Mutating a minibinder against a PTB domain engulfment adapter

The target is a PTB domain engulfment adapter from Mesangiospermae, possibly one domain of the full protein.

Target sequence: MATTLNLGGVKSMDSKGRDEIYVAAMPLRGTKGPAQLLFSSAYSLNLWDLQHYMVIIRPSSPSQPQAFVFDFQPEDPENIYTALAALSGRGIPGIVLERKIACLPKRKCWFVGYSDTDAVERAKRFNEYWDTALRINQHDCRNYTNDLVNCLTGQKHVLEHLRS

Starting binder: QEKFFNAWFFLQFVMDVLSQASEEEAEELLKAIQKETSKPLEIIDRAASSGGSSSSFEEDPEVQEMIKKAFAKVFELVEVFMKKKKKKN

All structures here are computed, and each change in binding is a model's judgment of the interface rather than a measurement.

1. The first step mutates the binder's helix 1 with W8->M and S19->D. W8 lies against target H52, Q73, P74 and P77, while S19 touches target R142 and hydrogen-bonds to R163. The pair is predicted to impair binding. D19 forms salt bridges with both arginines, but M8 loses H52, so the new charge pairs apparently do not offset the other changes. The starting design remains the incumbent, the best so far.

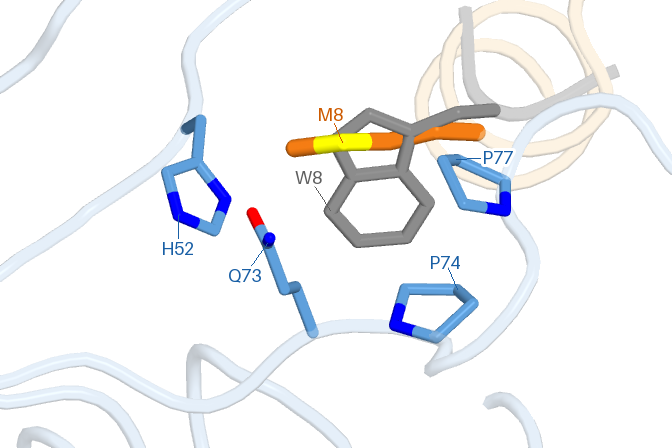
W8->M beside target H52, Q73, P74 and P77, with the old side chain gray, the new one orange and target residues blue. These views use one predicted model apiece and draw its polar contacts as dashes; some don't hold up in repeat predictions, and the text doesn't count them.

2. Next come I33->L, D45->E and M82->L. I33 rests on target L87, D45 bonds to target Y81 and R90, and M82 touches target L45. Together they are predicted to destabilize the complex. E45 keeps both polar links, whereas L33 only grazes L87 and L82 has no lasting contact. Looser hydrophobic packing is a plausible cause.

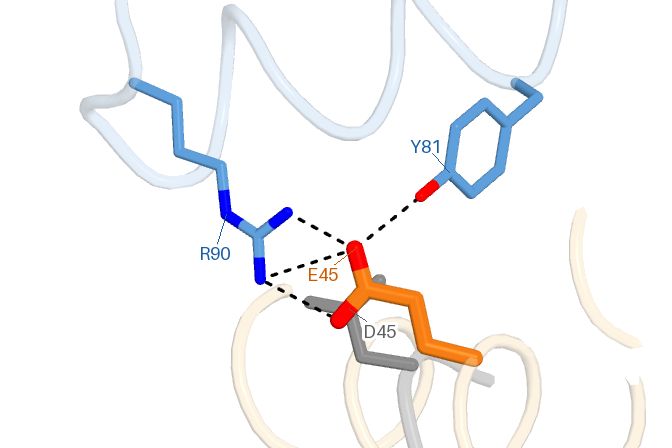
D45->E with target Y81 and R90.

3. I33->R and Q34->Y alter neighbors in helix 2 that cover target L87 and S88/G89, respectively. Binding is predicted to be severely impaired, and the model cannot place the binder reliably. A charge beside a leucine or a bulky ring against the target's backbone could be responsible, but there are no trustworthy contacts to check.

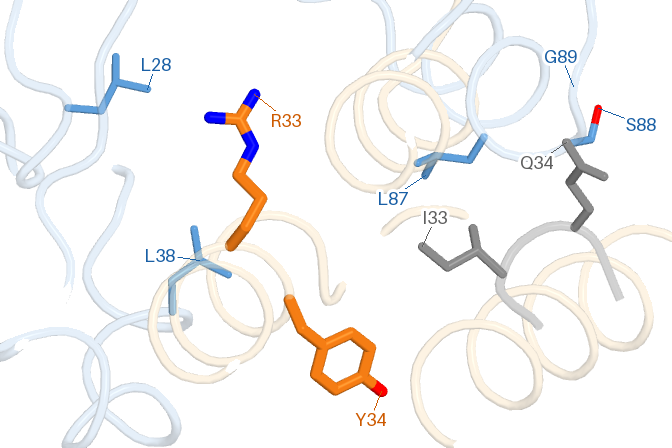
I33->R and Q34->Y overlaid on the earlier pose, near target L87, S88 and G89.

4. This step combines F9->P, L11->M and S19->A. On the target, F9 touches L28, L11 sits against helical A83, A86 and L87, and S19 reaches R142 and R163. The variant is predicted to impair binding. M11 leaves A86 and L87 for P74, I92 and I136, and A19 cannot hydrogen-bond to R163. Proline may also strain helix 1, so there are several suspects.

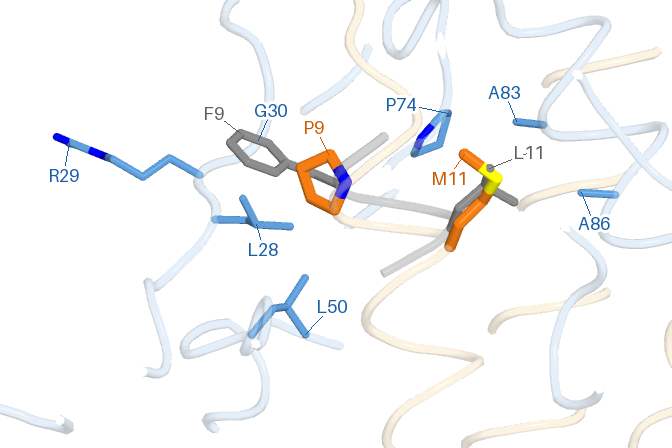
L11->M and F9->P among target L28, G30, P74, A83 and A86.

5. D16->F replaces a residue that touches target L50 and pairs with R142, and Q64->A shortens a helix 3 residue lying on target I80. The predicted effect is a less stable complex. F16 finds target L47 alongside L50 but gives up the salt bridge, and A64 falls out of contact. The added hydrophobic surface seems not to cover those losses.

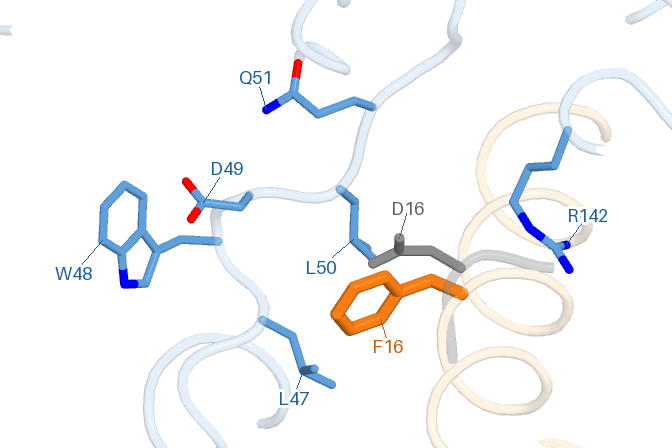
D16->F near target L47, L50 and R142.

6. The mutations are N6->G, F10->Y and E58->W. N6 skims target P77, F10 contacts target L87, and loop residue E58 hydrogen-bonds to target N79 while touching Y81. A large loss of binding is predicted. Y10 moves to target A35 and I80, W58 keeps only Y81, and binder T37 also lets go of L87. Uncovering that leucine may contribute, as may the flexibility of glycine.

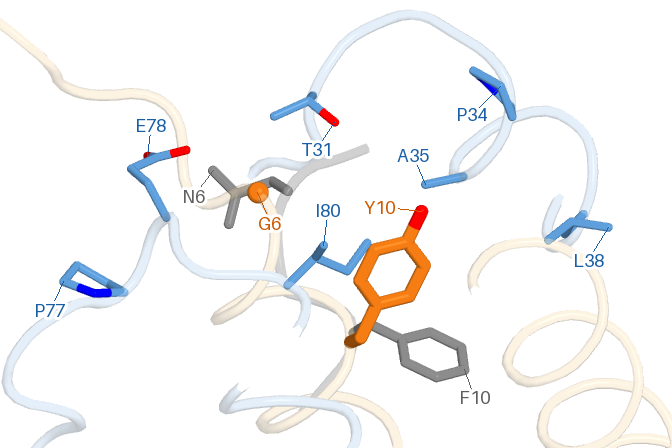
F10->Y and N6->G near target A35, P77, E78 and I80.

7. F13->Y, L41->M and I67->F change a hydrophobic residue in each helix. F13 touches target L50, L41 spans target Y81, L84, A85 and R90, and I67 meets target I80, Y81 and L84. Predicted binding is essentially unchanged, and the incumbent stays. M41 loses Y81 but otherwise the partners are the same, suggesting that these sites accept other sizable, mostly nonpolar side chains.

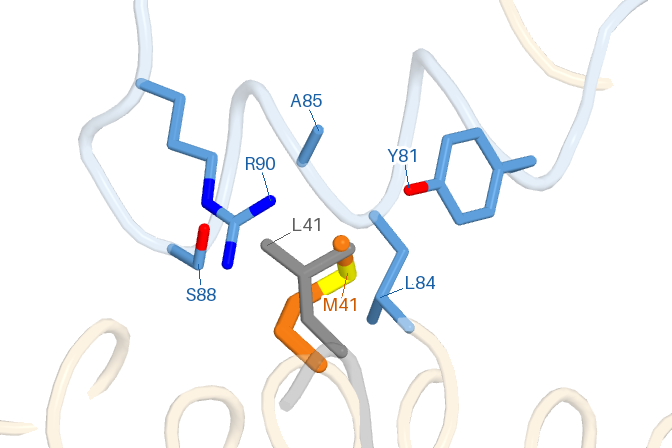
L41->M against target Y81, L84, A85 and R90.

8. L11->F and V14->L enlarge residues that both touch target L87, and E58->W again replaces the partner of target N79. This set is predicted to destabilize the complex. F11 and L14 both leave L87 and reach target I136, while W58 lacks the hydrogen bond. As in step 4, a bigger residue at position 11 is redirected, perhaps because it fits poorly against the target helix.

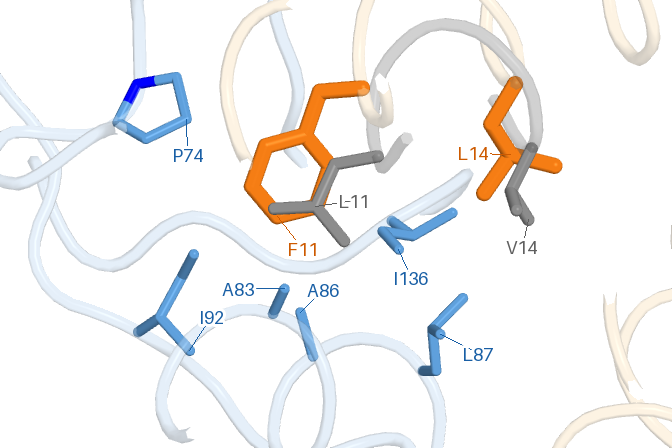
L11->F and V14->L among target P74, A86, L87, I92 and I136.

9. D16->S removes the acid paired with target R142, and F75->L replaces a helix 3 ring lying on target S41 and A42. The prediction shows no real change in binding, so neither is kept. S16 only brushes target D49, L50 and Q51, and L75 moves to target L38. The salt bridge therefore looks dispensable here, and its loss alone probably does not explain step 5.

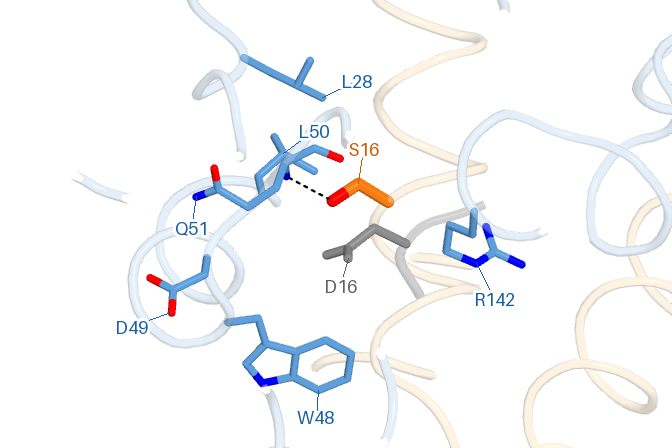
D16->S near target D49, L50, Q51 and R142.

10. I33->M and V74->F both concern target L87, which I33 contacts and V74 just reaches. They are predicted to destabilize the complex drastically, leaving no dependable binding pose. Crowding around L87 or within the binder's own core is possible. Every variant replacing I33 has lost ground, though always with other mutations present.

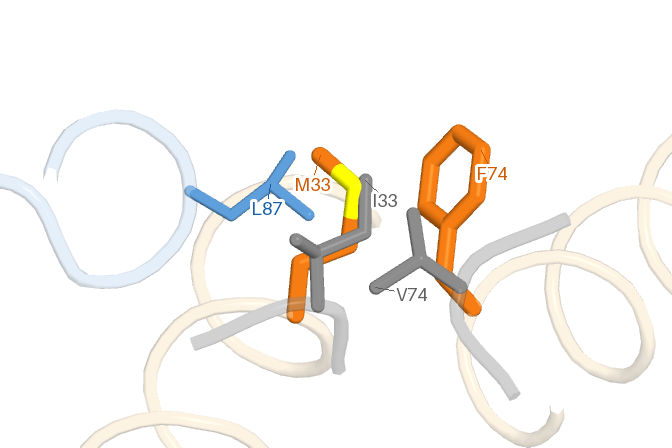
I33->M and V74->F around target L87.

11. F10->L and T37->A shrink residues in the same area. F10 touches target L87, while T37 contacts target L84, L87 and S88 and hydrogen-bonds to the backbone of the last two. The pair is predicted to improve binding and becomes the incumbent. A37 stays on L87 and S88 without those bonds, L10 touches L87 lightly, and binder V74 now settles against it. Smaller side chains may let the helices seat better, though neither mutation is tested alone.

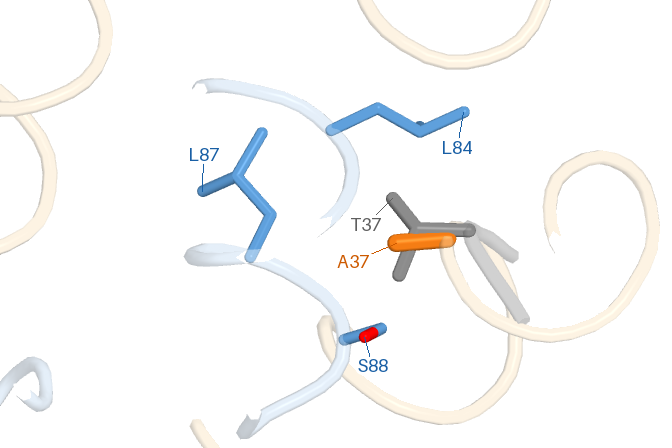
T37->A beside target L84, L87 and S88.

12. The new incumbent receives L11->M, D16->S and P40->A. On the target, L11 contacts A83 and L87, D16 contacts L50 and R142, and P40 contacts L84. Binding is predicted to suffer. The binder shifts, M11 again trades L87 for P74, I92 and I136, and S16 and A40 make only faint contact. Since D16->S was tolerated in step 9, the other two mutations are likelier causes.

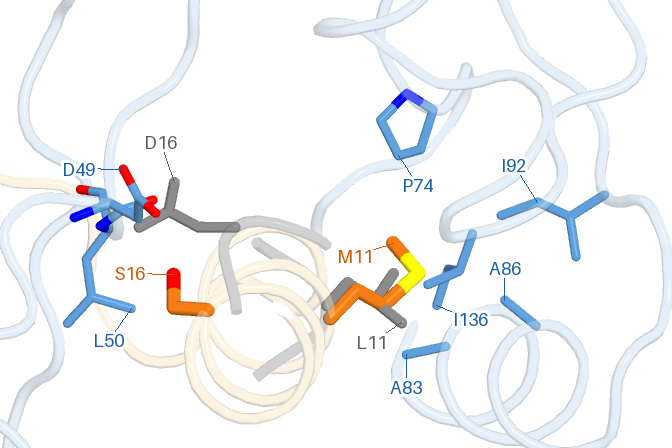
L11->M and D16->S near target L50, P74, A83, I92 and I136.

13. F9->V replaces a ring touching target L28 and F39, and L30->A trims a helix 2 residue that grazes target N137. The complex is predicted to be destabilized. V9 keeps only L28, and A30 has no stable partner. Reduced hydrophobic coverage would fit both this step and step 4, as would the poor helix-forming tendencies of valine and proline.

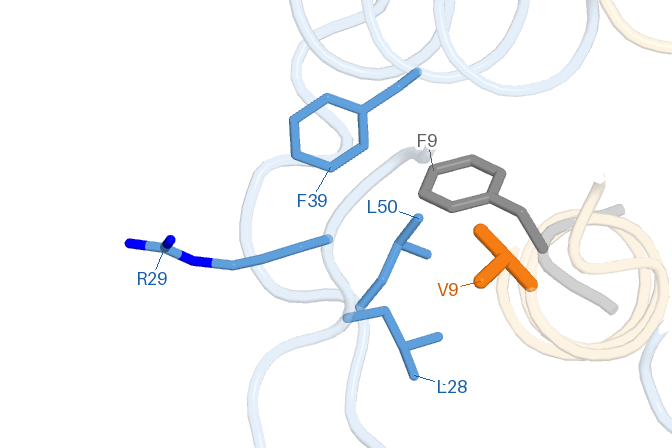
F9->V near target L28 and F39.

14. Here the mutations are S19->G, Q20->E and F75->Y. In the incumbent, S19 hydrogen-bonds to target R142, Q20 touches target R163, and F75 meets target F39. The combination is predicted to stabilize the complex, and all three are carried forward. E20 forms a salt bridge with R142 while staying against R163, and G19 and Y75 barely engage the target. The acid may be better placed here than at position 19 in step 1, but its contribution is not isolated.

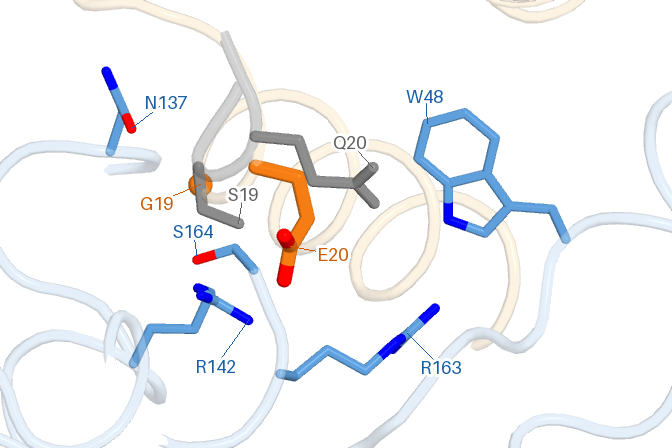
Q20->E and S19->G near target N137, R142 and R163.

15. L18->A shortens a helix 1 residue on target N137, and L41->V shortens the one spanning target Y81, L84, A85 and R90. The model predicts impaired binding. A18 still reaches N137, but V41 retains only L84, and binder D45 loses its hydrogen bond to Y81. Given that methionine was tolerated in step 7, position 41 probably needs reach.

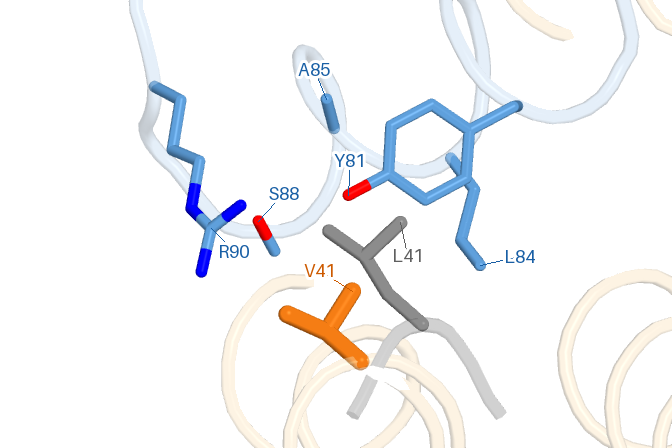
L41->V facing target Y81, L84, A85 and R90.

16. This step makes F4->H, W8->E and I67->V. F4 now has no consistent target contact, W8 covers target H52, Q73, P74 and P77, and I67 touches target I80, Y81 and L84. These mutations are predicted to destabilize the complex. E8 keeps the backbone hydrogen bond to P77 but sits near the like-charged target E78, V67 only skims I80 and L84, and H4 adds little. Repulsion and thinner packing could both matter.

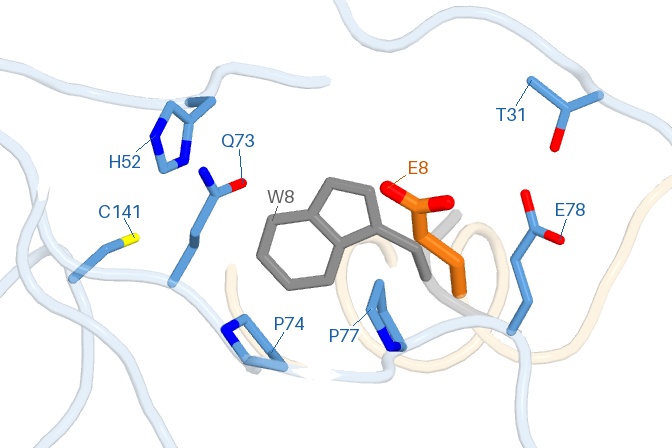
W8->E near target H52, P74, P77 and E78.

17. W8->R changes the same tryptophan, and K85->L changes a helix 3 residue with no regular target partner. Predicted binding stays about level, so the incumbent holds. R8 touches target L28 and P77 and keeps the backbone bond, L85 remains out of contact, and binder D16 and E20 lose their salt bridges to target R142. The ring is apparently not essential, and arginine may suit the vicinity of target E78 better than glutamate does.

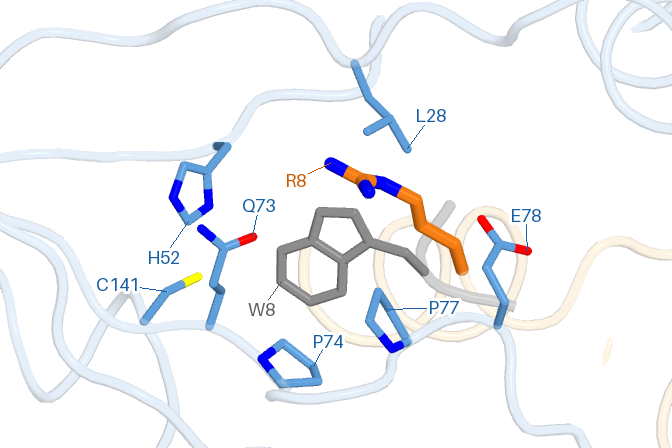
W8->R near target L28, P77 and E78.

18. F4->V, V14->W and E58->S replace a residue without lasting contact, one on target L87, and one touching target N79 and Y81, respectively. The predicted impairment of binding is large. The binder shifts, with V4 on target I80, W14 on target I136 and S58 on Y81 alone, and binder W8 loses target P77. As in step 8, enlarging position 14 coincides with leaving L87, so its bulk may be displacing helix 1.

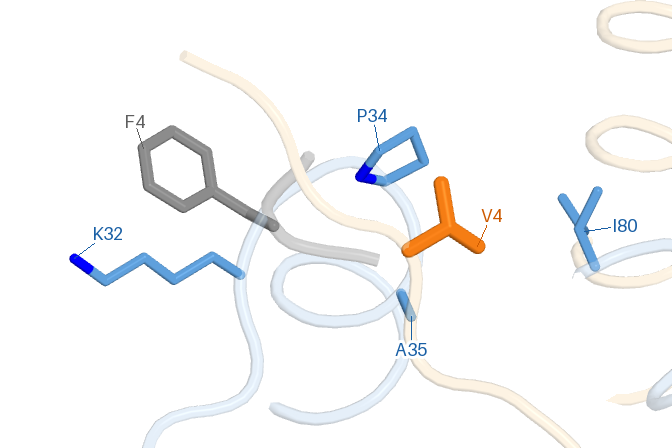
F4->V near target K32, P34, A35 and I80, with the old binder overlaid on the new pose.

The best design overall comes from step 14 and carries F10->L, S19->G, Q20->E, T37->A and F75->Y. It is predicted to bind better than the start, with a confidently modelled interface.

Final binder: QEKFFNAWFLLQFVMDVLGEASEEEAEELLKAIQKEASKPLEIIDRAASSGGSSSSFEEDPEVQEMIKKAFAKVYELVEVFMKKKKKKN

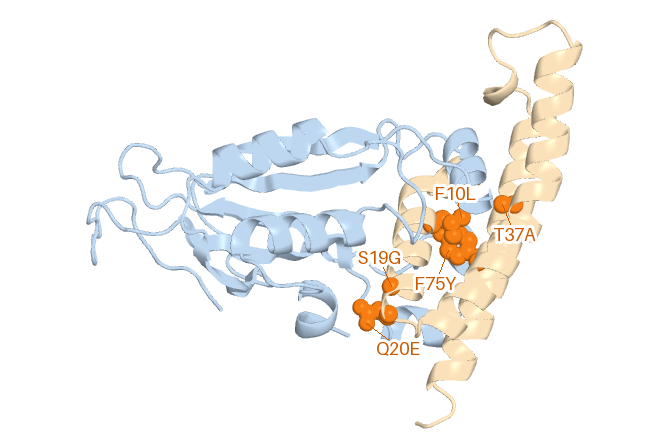
The final complex, with the target pale blue, the binder pale orange and side chains differing from the start as orange spheres.

The predictions favor close hydrophobic packing on the target helix that carries I80, Y81, A83, L84 and L87. Around target L87, that means moderately sized binder residues (L10, L11, V14, I33, V74) and a small A37, with F71 lying along the helix. Binder positions 41 and 67 seem to need enough length to stay on the helix, and D45 and E58 supply polar links to target Y81, R90 and N79.

Elsewhere, the favored design keeps binder F9 on target L28, a long side chain at position 8 making a backbone bond to target P77, and acids at 16 and 20 facing target R142 and R163, although those salt bridges can be lost at little predicted cost. The predictions argue against extra bulk at binder positions 11 and 14, replacing I33 or E58, shortening 41 or 67, and placing an acid beside target E78. Because mutations always came in groups, each of these preferences is an inference.